Client: Which surface of the target does this nanobody cover? The target is Escherichia coli protein Rof: MNDTYQPINCDDYDNLELACQHHLMLTLELKDGEKLQAKASDLVSRKNVEYLVVEAAGETRELRLDKITSFSHPEIGTVVVSES

The starting binder is: QLQLVESGGGLVQPGGSLRLSCEASGFSSRLSYRAWYRQAPGKQRELVAFIDDPPNIDYADSVKGRFTISRDNAKNTVYLQMNSLRPEDTAIYYCAKEYRLYSGPSYHYWGKGTPVTVSS

Predicted structure:
């Protein structure tokens, strides 16, 4: 099973942190093919696994950073997430 | 909440030394692009020293050979060792976290500052 968390590139992480600080509505694409628009709310870490906390349609979700393909916002541009 | 807190400033005679500290809290466990800036009265804030991860270090020409930036990742703390201080080093010293945007200018998060006075 290759589900071991892979830390993402530091610059990509920093852009997500800034998105959380500014409460940006992101367009996200996940590695399973799901696409969604959600407000970036927080970055959290549990047992060395990092998650983006987002809010969409009244629901809170936690997205593993290494399961995000890309995120975009007009103020950031489009970021294709890479490994560190 | 995100905080950068500077300490270690004070009054010192020319030729003396100070060590500034900048502790980061509320940020995630992965911090890169840390810097020290300074602002003297009536002047623009200027870069003094920069450190990245993996470490890439740069200094303003005016402090090369006298100041040393370093980091303790276990404490989320960045240091500035200031030796051979001169009156022109008098300023408020700020630590910063730089965010590099893919499609825009760099963005800085600032601490409150710690004053340094170099005077006889």
């Amino acid at each position: 099973m290759n589900d071991t968390y892979q830390p993402i590139n530091c610059d990509d992480y920093d852009n997500l942190e800034l998105a959380c600080q500014h409460h940006l509505m992101l367009t996200l694409e996940l590695k399973d093919g799901e696409k969604l628009q959600a407000k970036a709310s927080d970055l959290v870490s549990r047992k060395n696994v990092e998650y983006l906390v987002v809010e969409a349609a009244g629901e809170t979700r936690e997205l593993r950073l290494d399961k995000i393909t890309s995120f975009s916002h007009p103020e950031i541009g489009t970021v294709v997430v890479s490994e560190s | 909440q995100l905080q950068l807190v500077e300490s270690g400033g004070g009054l010192v005679q020319p030729g003396g030394s100070l060590r500034l500290s900048c502790e980061a809290s509320g940020f995630s466990s992965r911090l890169s692009y840390r810097a020290w800036y300074r602002q003297a009265p009536g002047k623009q804030r200027e870069l003094v020293a920069f450190i990245d991860d993996p470490p890439n270090i740069d200094y303003a020409d005016s402090v090369k050979g006298r100041f040393t930036i370093s980091r303790d990742n276990a404490k989320n703390t960045v240091y500035l060792q200031m030796n051979s201080l001169r009156p022109e080093d008098t300023a408020i010293y700020y630590c910063a976290k730089e965010y590099r945007l893919y499609s825009g200018p760099s963005y800085h998060y600032w601490g409150k500052g710690t004053p340094v006075t170099v005077s006889s």

Consultant: The site is a largely helical, acidic stretch near the N-terminus, with neighboring strands and loops. All structures and binding effects here are computed predictions, not measurements. Numbering runs sequentially along each chain, without an antibody scheme. Each trial is compared with the reference, the best design so far.

Client: The first trial makes F27H and R30H in CDR1. The starting binder has no reliable placement, so its contacts are unknown. Is this variant predicted to bind worse?

Consultant: No, equally poorly. It also fails to settle on the target, so the start remains the reference.

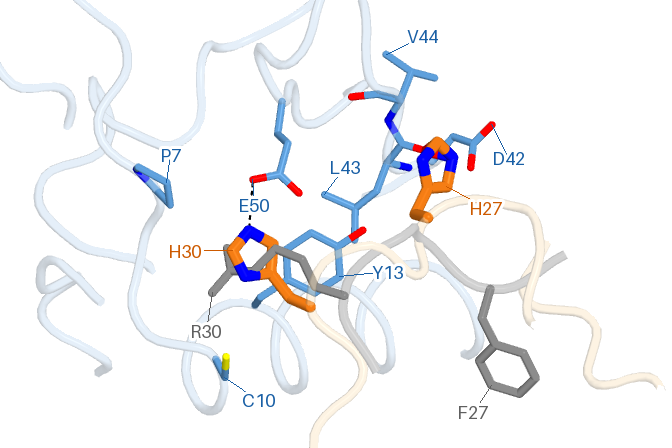
R30H and F27H near target Y13 and E50, with old side chains gray, new ones orange and target residues blue. Throughout, dashed lines are the polar contacts of just the one model drawn; the text follows the consensus of the predictions, so the two can differ.

Client: In deciding what to keep, should we expect worse binding from Y102K with Y107E, in CDR3? Neither tyrosine has known contacts.

Consultant: No, it should bind about as poorly as the reference. With no dependable pose to interpret, both edits are dropped.

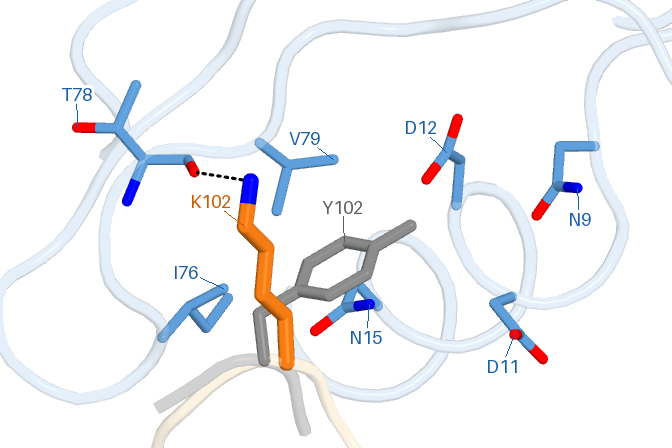
Y102K near target D11, D12 and N15.

Client: What is S103L likely to do to binding? This CDR3 serine has no known partner either.

Consultant: Likely enhance it. The binder now takes a defined position, with L103 against target I76 and G77. The larger, nonpolar side chain may help anchor the loop on that uncharged patch. This becomes the reference.

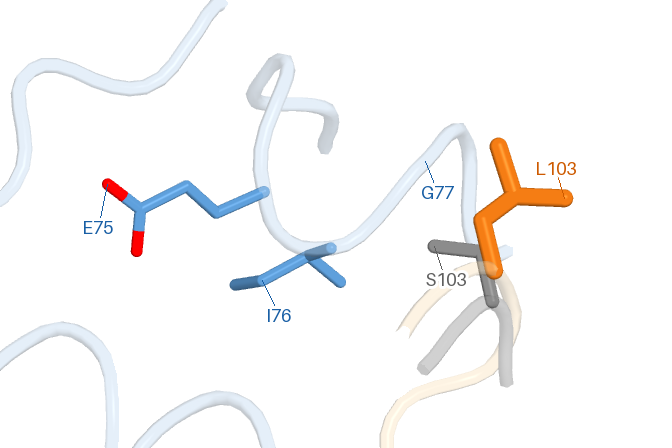
S103L beside target E75, I76 and G77.

Client: Binder E98, in CDR3, has no consistent contact, while L103 rests on that patch. Is E98I with L103T predicted to bind more strongly?

Consultant: No, about equally. T103 hydrogen-bonds to the target I76 backbone, and I98 grazes target D14. Elsewhere, packing appears at target C10 and C20, while hydrogen bonds to D11 and N15 disappear. These shifts may cancel out, and the reference stays.

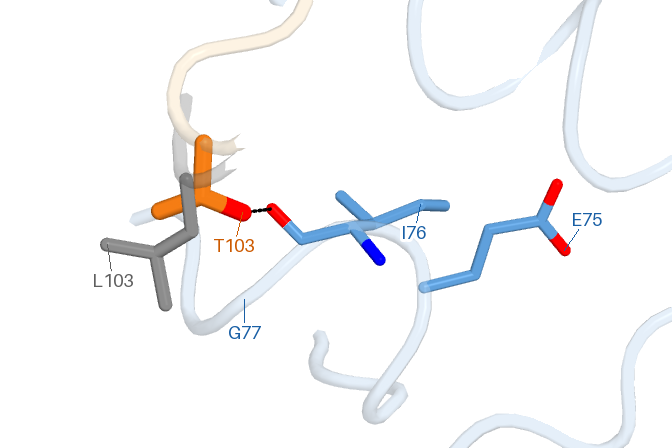
L103T beside target E75, I76 and G77.

Client: Say what L103T alone, replacing that same leucine, does to the interaction.

Consultant: It probably loosens the predicted interaction, and the pose becomes uncertain. Threonine's smaller nonpolar surface may make it more dependent on the surrounding sequence. L103 stays.

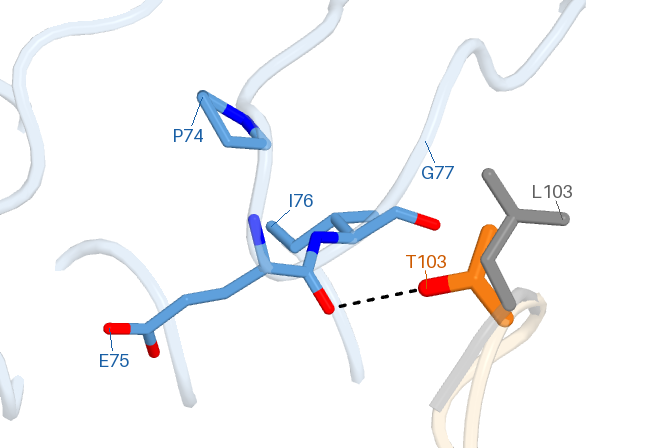
L103T near target P74 through G77.

Client: Binder F27 lies against target E17, and binder Y107 against target L18. Is F27K with Y107S predicted to bind worse?

Consultant: Yes, worse, with no reliable placement, so neither is kept. Losing two aromatic packing surfaces is a plausible cause, but their shares cannot be separated.

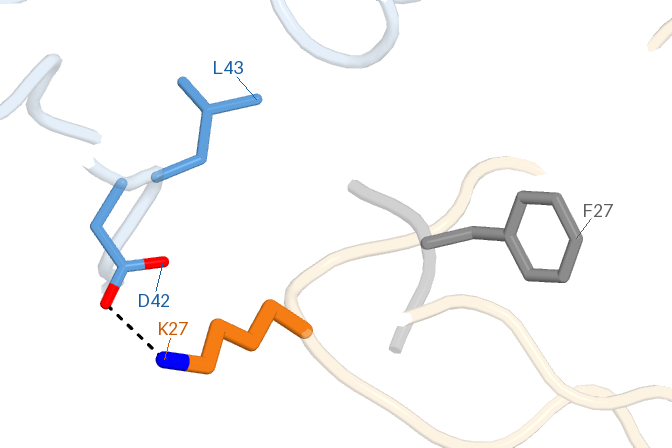
F27K near target D42 and L43, with the old binder overlaid on the new pose.

Client: Binder Y99, in CDR3, contacts target D14, E17 and L18 and hydrogen-bonds to E17. Should Y99S bind worse than the reference?

Consultant: Yes, it is expected to bind worse, and it loses its defined pose. Serine keeps a hydroxyl but presumably cannot span the helix face as the ring does, and no other edit is there to compensate. Y99 stays.

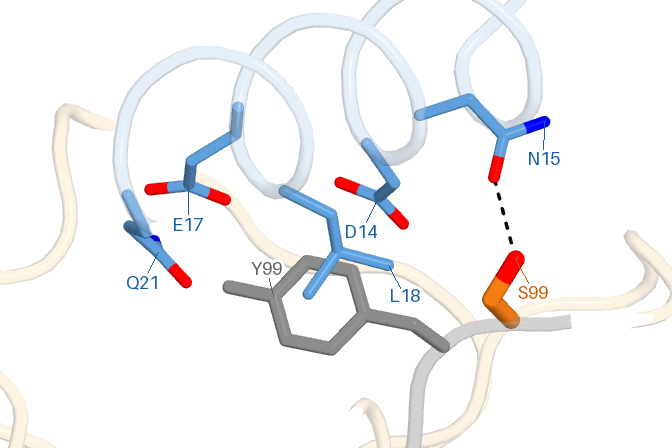
Y99S facing target D14, E17 and L18.

Client: Binder S28, in CDR1, hydrogen-bonds to target E17 through both backbone and side chain. What is S28K likely to do?

Consultant: Likely diminish binding, and no clear pose remains. Lysine complements the glutamate's charge, but probably cannot reproduce serine's compact hydrogen-bond geometry. S28 stays.

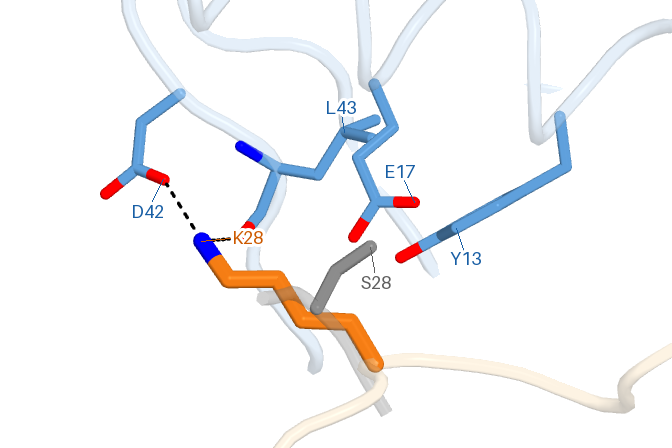
S28K near target Y13 and E17.

Client: Binder S29, in CDR1, brushes target Y13. Binder Y102 contacts target D11, N15 and V79 and hydrogen-bonds to D12. Is S29W with Y102S a stronger binder?

Consultant: No, it is predicted to be equivalent, although its placement is uncertain. The contacts do not explain the tie, and the reference stays.

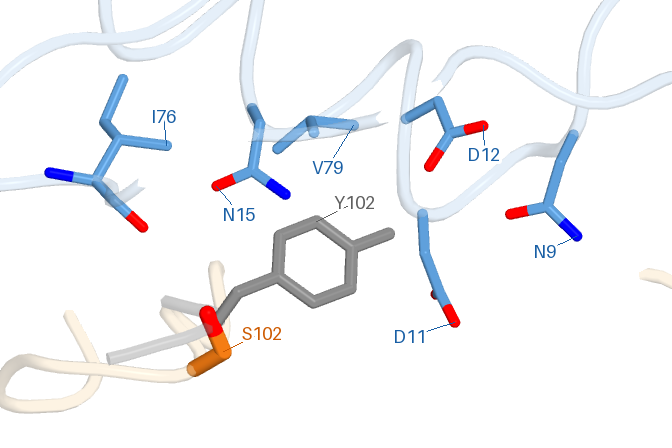
Y102S near target D11, D12, N15 and V79.

Client: Say what Y99P with Y102A does. Both tyrosines lie along the target helix, hydrogen-bonding to its E17 and D12, respectively.

Consultant: It loosens the modelled interaction and leaves no trustworthy pose. Both rings are lost, and proline may also distort CDR3. The pair is dropped.

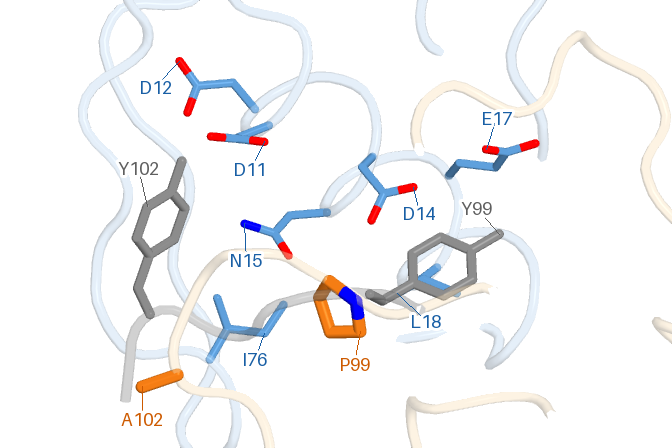
Y102A and Y99P near target D12, D14, E17 and L18.

Client: Binder Y33, in CDR1, touches and hydrogen-bonds to target D11, which binder Y102 also contacts. Is Y33R with Y102A worse at binding?

Consultant: No, it is predicted to be better. R33 forms a salt bridge with target D11, and A102 sits against target I76. A positive charge plausibly suits the acidic helix, and a methyl group the isoleucine, though neither edit can be credited alone. Both enter the reference.

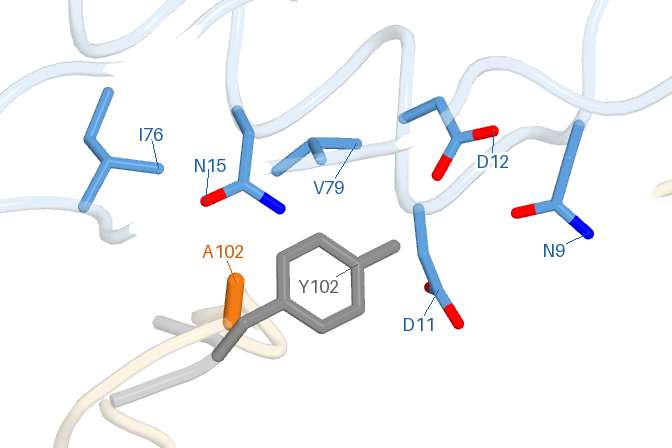
Y102A near target D11, N15 and I76.

Client: Binder E98 now skims target D14. Should E98I alone bind worse?

Consultant: No, the prediction is about the same as the reference. I98 still only skims D14, perhaps too lightly for charge to matter. Binder Y107 gains a hydrogen bond to target H22, while Y99 loses packing on target E17 and L103 its backbone bond to target I76. The edit is not kept.

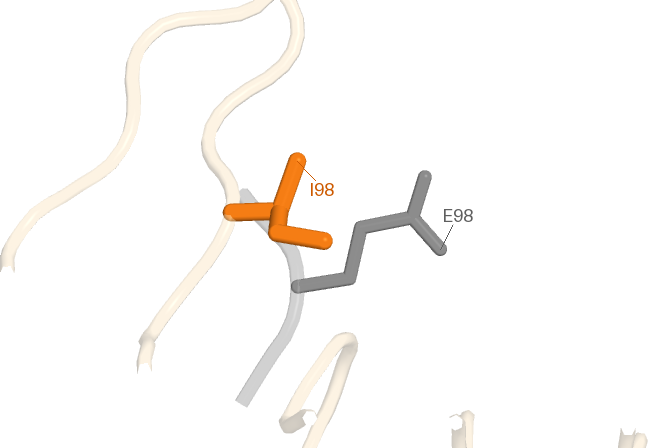
E98I, with no target residue close enough to be drawn.

Client: Binder Y99 spans target D14, E17 and L18. Binder L103 touches target G77 and shares a backbone hydrogen bond with I76. What is Y99P with L103S likely to do?

Consultant: Likely diminish binding greatly, with no settled pose. The pair may undermine CDR3's hold on the helix and the strand at once. The reference stands.

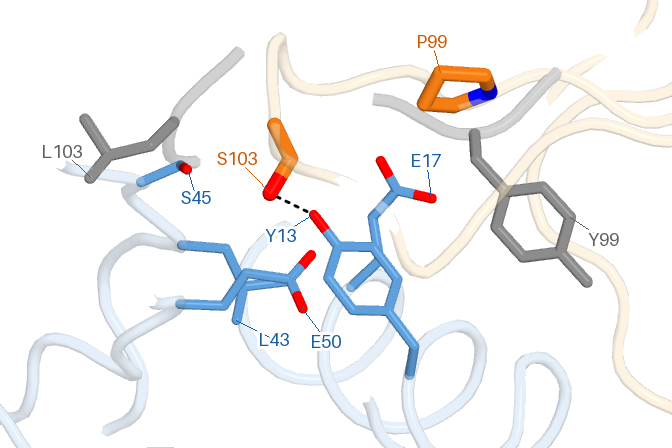
L103S and Y99P with target Y13, E17 and L43, the old binder overlaid on the new pose.

Client: E98I, Y99A and L103T change the residues that skim target D14, span the helix and meet the strand, respectively. Is this variant stronger?

Consultant: No, it is computed to be equivalent. I98 and A99 only graze target D14, while T103 keeps the backbone bond and packs against target I76. Binder Q1 and F27 gain contact with target Q21, and F27 with target C20, though binder S28 leaves target Y13. The new packing may offset the missing ring. The reference stays.

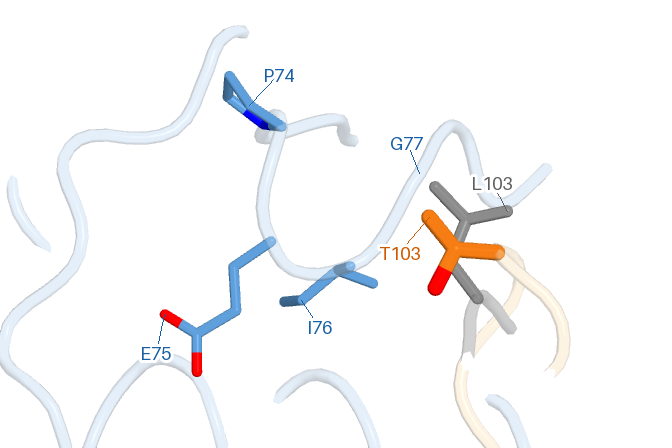
L103T near target P74 through G77.

Client: Binder S32, in CDR1, brushes target C10 and D14. In CDR3, L103 meets target I76 and G77, and P105 has no steady partner. Say what S32G, L103T and P105S do together.

Consultant: They greatly tighten the predicted interaction, and all three are kept. T103 packs against target I76 and retains the backbone bond, G32 grazes target D14, and S105 finds no lasting contact. Binder K97 gains a salt bridge to target E17, and binder A102 reaches target T78. Adding glycine and removing proline may let the loops settle more closely, but no single edit earns the credit.

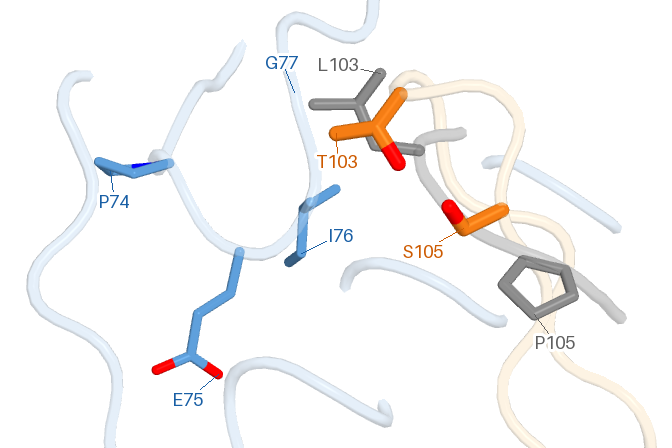
L103T and P105S near target P74 through G77.

Client: Which design is best overall?

Consultant: That one, carrying S32G, Y33R, Y102A, S103T and P105S relative to the start. It is predicted to bind far better than the start, with moderate confidence in its interface. Its sequence is: QLQLVESGGGLVQPGGSLRLSCEASGFSSRLGRRAWYRQAPGKQRELVAFIDDPPNIDYADSVKGRFTISRDNAKNTVYLQMNSLRPEDTAIYYCAKEYRLATGSSYHYWGKGTPVTVSS

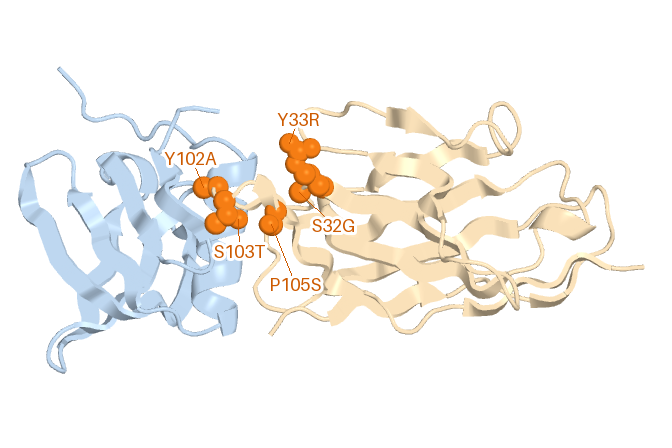
The whole final complex, target pale blue and binder pale orange, with side chains that differ from the start as orange spheres.

Client: So what does this target want from a binder?

Consultant: The predictions favor positive side chains positioned to reach its acids: binder R33 at target D11, K97 at target D14 and E17, and R30 at target E50. They also favor aromatics at binder 27, 99 and 107 along the helix, and a small hydrogen-bonding serine at 28.

At the target strand, they favor nonpolar packing and backbone hydrogen bonds. Binder L101 rests on target I76, while the compact A102 and T103 bond to its backbone. Position 103 depends on context: leucine improves on serine, but threonine matches or beats leucine only alongside other edits.

They argue against lysine at binder 28, despite the acidic surface, and against removing the rings at 27 and 107 together. Proline at 99 appears only in losing combinations, and that tyrosine is best kept unless packing elsewhere makes up for it.